# Nanobody substitutions against a Flavobacterium HPF/RaiA protein

The target was an HPF/RaiA family ribosome-associated protein from an unclassified Flavobacterium.

Target sequence: MEIITQFVRTNKNNTAQKLVTEKLELITKHFDWVIRANVIFKEDKVTYGKGKICEIILSCPGVLLFASADNESFEVAIAESIRDLEIQLHKRKSELQTF

Starting nanobody, numbered sequentially along the chain: DVQLVESGGGSVQAGGSLRLSCAASGRTSSIGVMAWFRQAPGKEREFVVAIIPSFGITSYADSVKGRFTISVDNAKDTVYLQMNSLKPEDTAVYYCAAGKIGDNSPSEFRYWGLGTQVTVSS

In silico complex, binder last:
Amino acid sequence: MEIITQFVRTNKNNTAQKLVTEKLELITKHFDWVIRANVIFKEDKVTYGKGKICEIILSCPGVLLFASADNESFEVAIAESIRDLEIQLHKRKSELQTF
Amino acid sequence: DVQLVESGGGSVQAGGSLRLSCAASGRTSSIGVMAWFRQAPGKEREFVVAIIPSFGITSYADSVKGRFTISVDNAKDTVYLQMNSLKPEDTAVYYCAAGKIGDNSPSEFRYWGLGTQVTVSS
């Protein structure tokens, strides 16, 4: 699976990029129909104690799955977005099964 | 901490056009996806279209593909719905919604406008 990561109006964070890559590879291991992941890391400077944003799109045949999270660190935002995508992946897998 | 205000609804004859607007205010940088839903009398709220502003990616319900176009002005935090070739079946209250998950289920959207009426006559 191809994973493309961008940092928009925030400094590049190699720890966050490595973490999101590992998490995406883990949760999509059982969903071989996922083609690509696009990740955007953003920072919202007006947020008190929060503002680390992780947005993830999974490209799948016939559908895009999306999650966004805003938290006090990229690590927490990644965990939240990944959890939301895992739920969506299971829902989509159930929809593709004909029983 | 996000407020959505719709405008541009009204009455038109079949084949006509309307343009809806949804202005977002408050903590708008935390919005991942914006969508339009509609609800006809006696029916459940149904998905019309969504956009993911950061990526410019759109998703349309089959019933509106080719007739409706969503766009965003990120400088104004405003989403537009251009509705062309309107049919009586498009008559509904149109709601702007915002959320963090690109799902077409109403339960996945945290923020909702009050709605704007669209009426299409034969």

All structures and binding effects here came from computation, and none was measured.

## 1. S to Y at position 54

The binder's S54, in CDR2, hydrogen-bonded to target K42 and E55. Against the target, the tyrosine form was predicted to perform better than the starting design, and it became the template, the best design so far on which further substitutions were made.

Y54 gave up those bonds and packed on target V8 and I40. Covering these nonpolar strand residues was probably worth more than the serine's polar contacts.

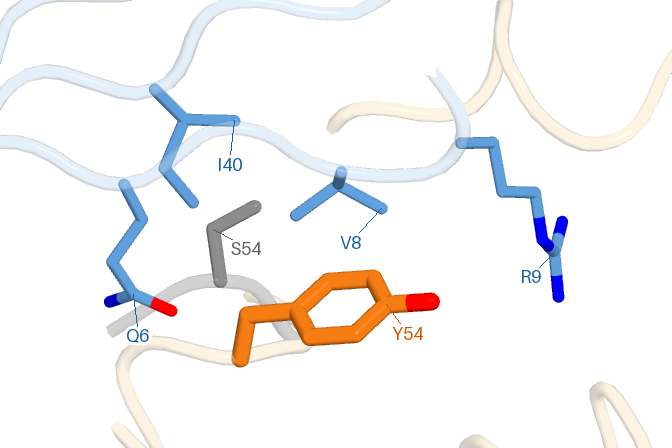
S to Y at position 54 near target Q6, V8, R9 and I40, with the old binder laid onto the new pose, the old side chain gray, the new one orange and target residues blue. The close-ups each come from a single predicted structure, whose polar contacts are dashed; the text goes by what most predictions agree on, which may be fewer bonds.

## 2. I to L at position 52

Also in CDR2, I52 rested against target I57 and F66. Swapping it for leucine tended to improve modelled binding, so L52 was carried forward.

The leucine kept only the F66 contact. Its different branching may have fitted the ring better, but the contacts alone did not explain the gain.

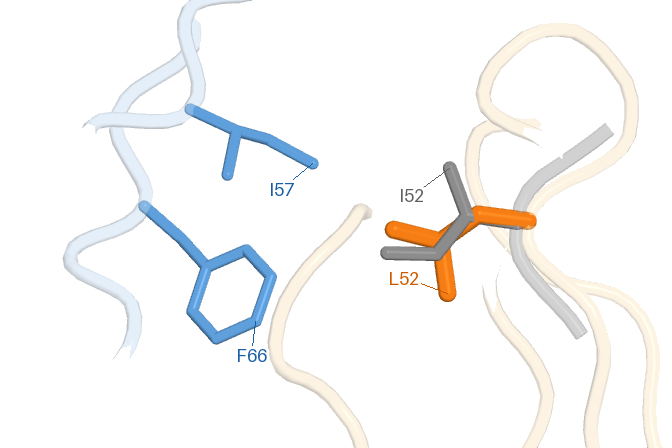
I to L at position 52, with target I57 and F66.

## 3. G to W at position 102

G102, in CDR3, only grazed target F66. Tryptophan, when placed in this template, seemed very unfavorable to predicted binding and was set aside.

W102 did pack on F66, but CDR1 lost its contacts with target R9, E43 and V46. In this template, accommodating the large ring may have shifted the binder at CDR1's expense.

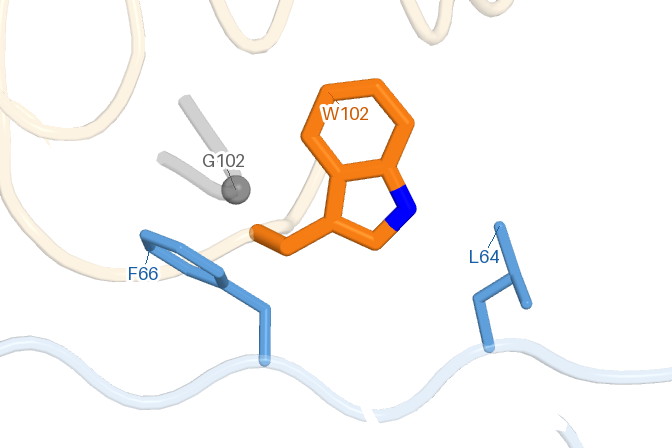
G to W at position 102, with target L64 and F66.

## 4. R to W at position 27

R27, in CDR1, lay against target D44 and V46. Compared with the template, the tryptophan variant was computed to be much weaker and was dropped.

W27 packed on target R9 instead. Binder T28 and N74 lost their hydrogen bonds to R9, and L52 came off F66. A flexible, positive side chain probably suited the acidic surroundings of D44 better than a rigid ring.

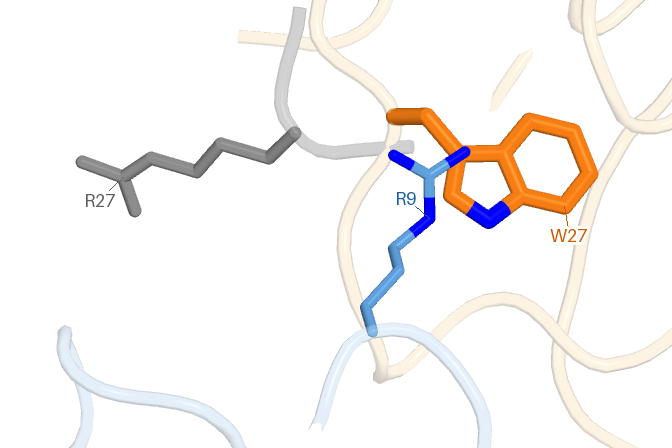
R to W at position 27 beside target R9, with the old binder laid onto the new pose.

## 5. G to P at position 102

This variant returned to the CDR3 glycine at the edge of target F66. Predicted affinity decreased sharply with proline, and the template stood.

P102 packed on F66, but neighboring I101 lost target E55 and S68. Proline restricts the backbone, so it may have bent the loop out of position.

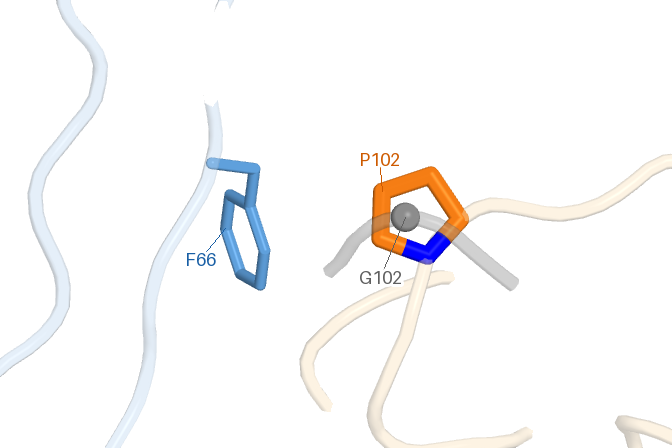
G to P at position 102, with target F66.

## 6. K to R at position 100

K100, in CDR3, was by now only brushing target S68. The arginine form performed better than the template in the prediction and replaced it.

R100 hydrogen-bonded to both the side chain and backbone of S68, while binder R27 gained a hydrogen bond and packing with target T47. Arginine's multiple donor groups plausibly helped it engage the strand.

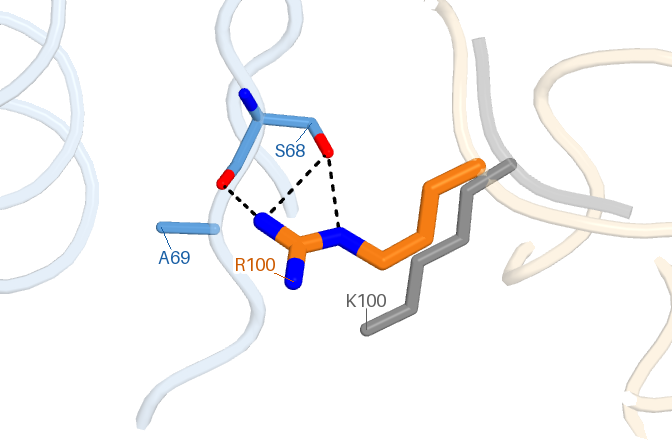
K to R at position 100, with target S68 and A69.

## 7. S to L at position 29, G to W at position 102 and E to K at position 108

In CDR1, S29 made a backbone hydrogen bond to target K42, bonded to the backbone of E43 and packed on D44. In CDR3, G102 skimmed target F66 and E108 had no lasting contact. Together, the substitutions tended to improve computed binding, and all three entered the template.

L29 kept the K42 bond and packed on target R9 and D44, W102 packed on F66, and K108 stayed clear of the target. Binder S30 gained a hydrogen bond to target D70, V33 reached F66 and L52 reached target I57, although R27 lost D44 and T28 lost R9.

Broader nonpolar packing may have helped, but no single substitution could be credited. W102 had fared badly in variant 3, before R100, L29 and K108 were present, so its effect may depend on the rest of the binder.

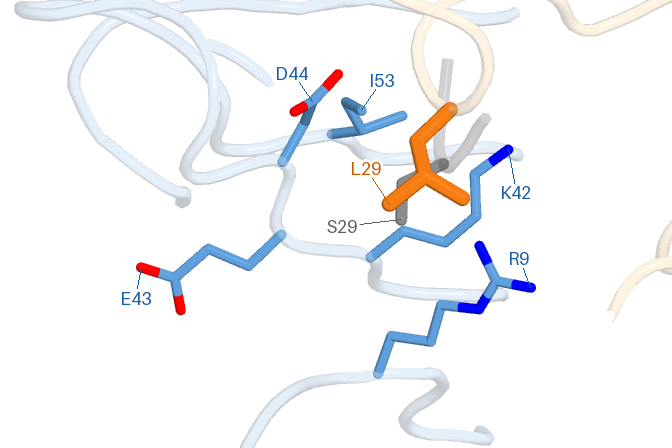
S to L at position 29, with target R9, K42, E43, D44 and I53.

## 8. F to H at position 55

F55, in CDR2, spread across target N38, I40, E55, I57 and F66. Histidine here appeared unfavorable to modelled binding and was not kept.

H55 held on to target I40 and I57 and hydrogen-bonded to E55, but lost N38 and F66. The bond from binder S30 to target D70 also went. A smaller, more polar ring probably covered this largely hydrophobic patch less well.

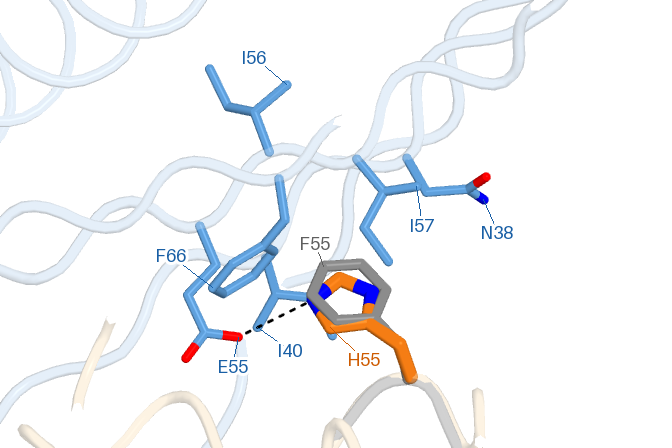
F to H at position 55, with target N38, I40, E55, I56, I57 and F66.

## 9. G to L at position 32

G32, in CDR1, sat just within reach of target E55 and F66. Leucine versus the template came out much weaker in the prediction, so glycine stayed.

The complex could not be modelled reliably, leaving no contacts to interpret. There may have been no room for a side chain, or the loop may have needed glycine's backbone freedom.

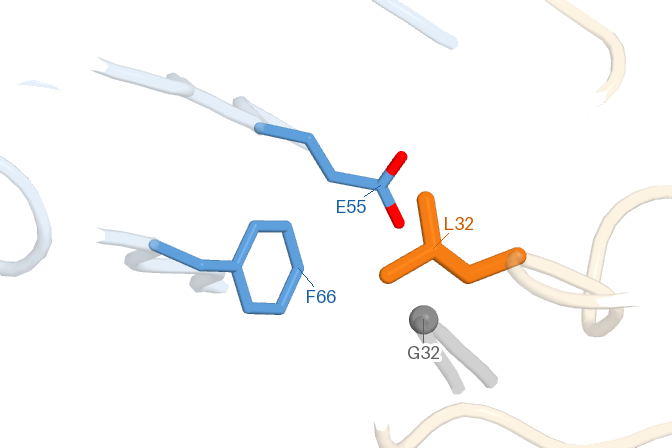
G to L at position 32, with target E55 and F66.

## 10. R to K at position 100

In the current template, CDR3's R100 packed on target S68. Predicted affinity was roughly maintained on going back to lysine, and the template kept R100.

K100 only lightly touched target F66, S68 and D70, and the bond from binder S30 to D70 disappeared at little apparent cost. Arginine's advantage in variant 6 therefore seemed to depend on its setting.

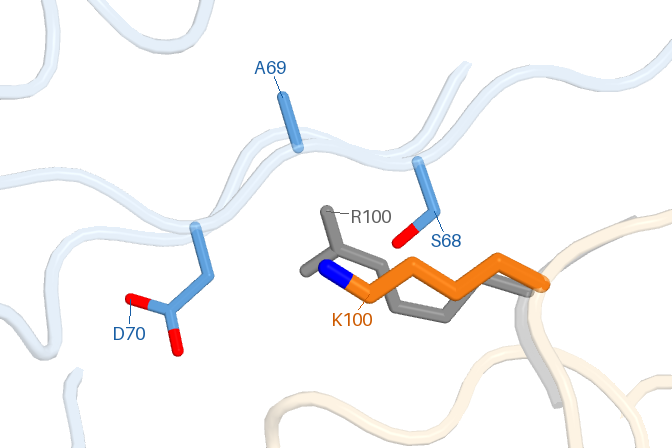
R to K at position 100, with target S68, A69 and D70.

## 11. V to P at position 33

V33, in CDR1, packed on target F66. The proline form was predicted to perform far worse than the template and was discarded.

P33 still touched F66, but binder F55 lost that ring and R100 lost target S68. Proline lacks a backbone NH and limits conformation, which may have distorted the support for the neighboring loops.

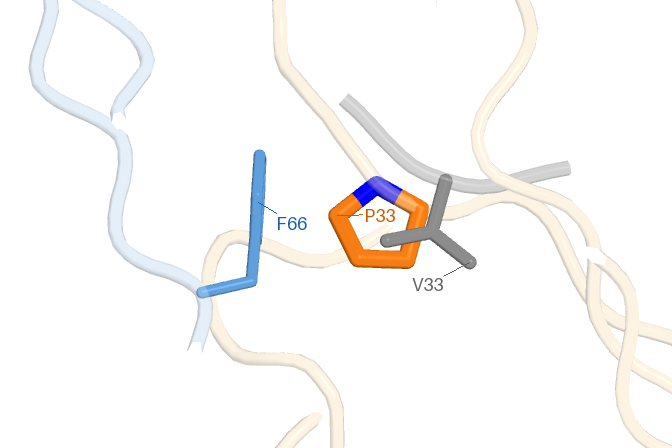
V to P at position 33, with target F66.

## 12. F to L at position 55

Here leucine replaced the CDR2 ring lying over target N38, I40, E55, I57 and F66. This tended to worsen computed binding greatly, and F55 remained.

L55 reached only target N38 and I57. Binder I31 gained a backbone bond to target K42, while S30 lost D70. Hydrophobicity alone was apparently insufficient without the breadth of a flat ring.

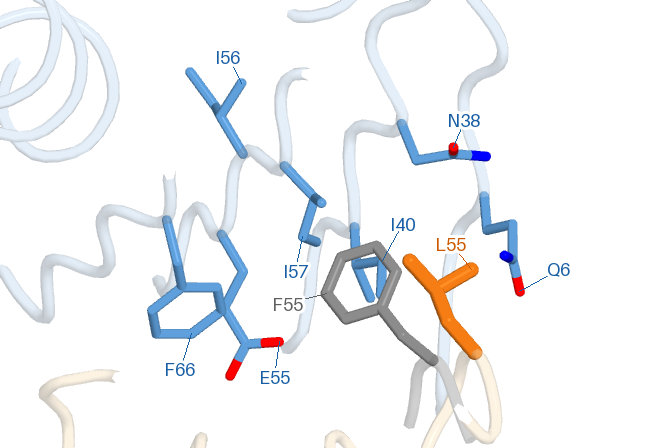
F to L at position 55, with target Q6, N38, I40, E55, I56, I57 and F66.

## 13. G to Y at position 32

The next substitution put tyrosine where CDR1's glycine had grazed target E55 and F66. It seemed strongly unfavorable to predicted binding and was not adopted.

Y32 found no stable partner. Binder L29 lost target R9, K42 and D44, while T28 moved onto D44 and I31 onto I53 and S68. The loop had apparently rearranged to make space for the ring.

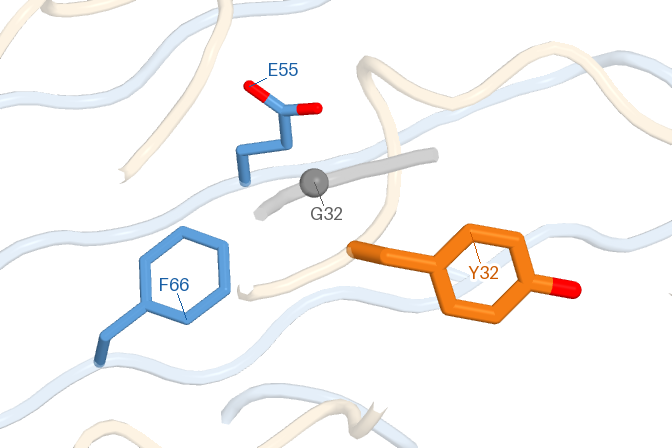
G to Y at position 32, with target E55 and F66.

## 14. F to Y at position 55

This substitution added just a hydroxyl to the ring contacting target N38, I40, E55, I57 and F66. Relative to the template, modelled binding was much weaker, and phenylalanine stayed.

Y55 retained target N38, I40 and I57 but lost E55 and F66. Binder R27 regained a salt bridge to target D44, and S30 lost D70. The hydroxyl may have been hard to fit or costly to bury, since three replacements that all lost F66 pointed to a site closely matched to phenylalanine.

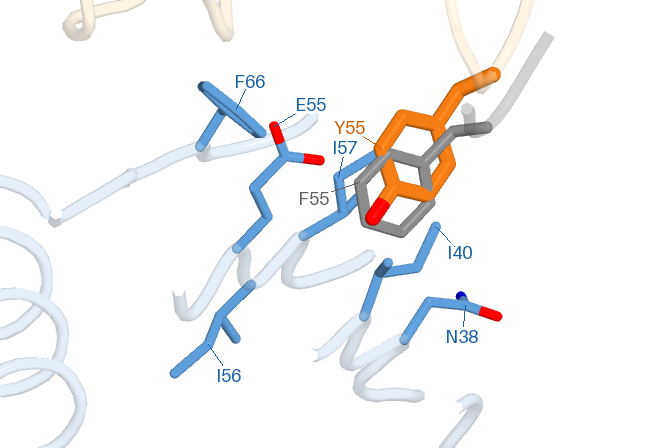
F to Y at position 55, with target N38, I40, E55, I56, I57 and F66.

## 15. G to R at position 32

Arginine was tried at the same CDR1 glycine bordering target E55 and F66. Expected affinity fell steeply, leaving the template unchanged.

R32 formed a salt bridge with E55, hydrogen-bonded to S68 and packed on both as well as F66. However, it sat near the positive target K42, and binder S30, V33 and R100 lost D70, F66 and S68, respectively. With leucine and tyrosine also faring badly, the common problem was more likely bulk or backbone shape than charge.

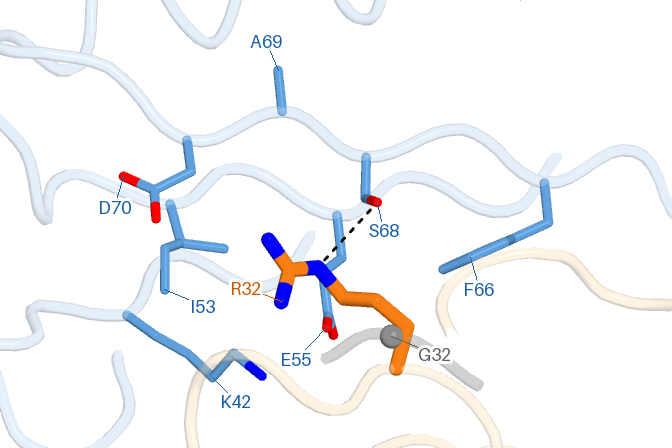
G to R at position 32, with target K42, I53, E55, F66, S68, A69 and D70.

## 16. V to T at position 33

Threonine replaced the CDR1 valine resting on target F66. This form performed on a par with the template in the prediction, and V33 was retained.

T33 made only faint contact with F66, and binder F55 lost that contact too. Threonine resembles valine in shape, so shape and a normal backbone probably mattered more here than polarity. The result also suggested that losing F66 could not, alone, explain the penalties at positions 33 and 55.

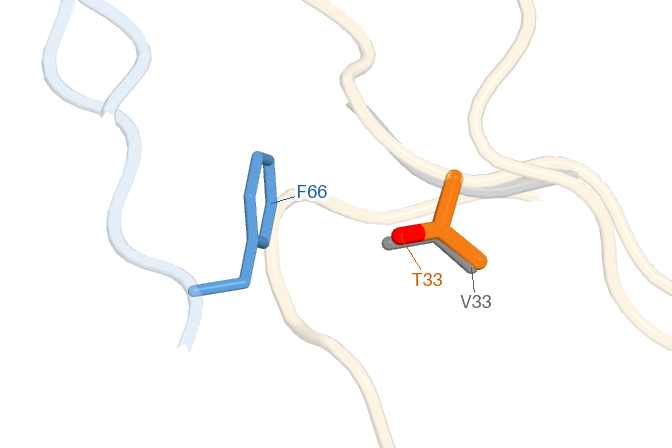
V to T at position 33, with target F66.

## What the predictions favored

The best design was variant 7, carrying L29, L52, Y54, R100, W102 and K108. It had a confidently modelled interface and was predicted to bind far better than the starting nanobody.

Final sequence: DVQLVESGGGSVQAGGSLRLSCAASGRTLSIGVMAWFRQAPGKEREFVVAILPYFGITSYADSVKGRFTISVDNAKDTVYLQMNSLKPEDTAVYYCAAGRIWDNSPSKFRYWGLGTQVTVSS

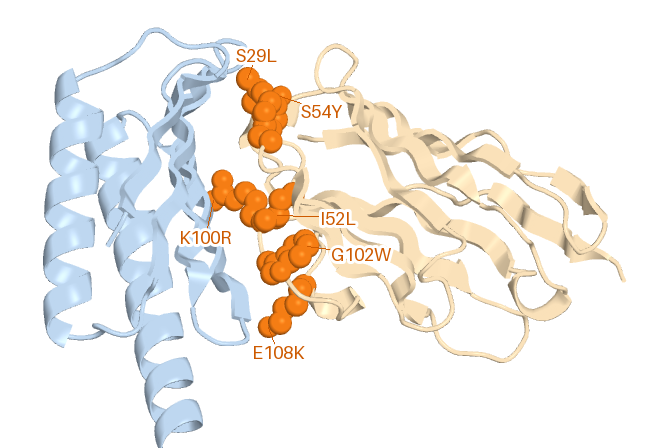
The whole final complex, with the target pale blue, the binder pale orange and side chains that differ from the start as orange spheres.

The predictions favored nonpolar coverage of the target's strands. Binder V33, L52, F55 and W102 gathered around target F66, with F55 extending over N38, I40, E55 and I57. Binder Y54 ended up on target V8 and K42, and binder I57 on target L64. Phenylalanine was preferred at position 55, tyrosine over serine at 54 and leucine over isoleucine at 52. Position 33 accepted valine or threonine.

Around that core, the models favored a positive R27, paired with target D70 and hydrogen-bonded to T47, and a long basic residue at position 100 near target S68. Binder S30 also bonded to D70, while L29 and framework residues N74 and D77 engaged target R9. L29, W102 and K108 were supported only as a group.

The predictions argued against replacing F55, putting bulky side chains at position 32, using proline at 33 or 102, and placing tryptophan at 27. A new contact, even a salt bridge, was often a poor trade when neighboring residues lost theirs.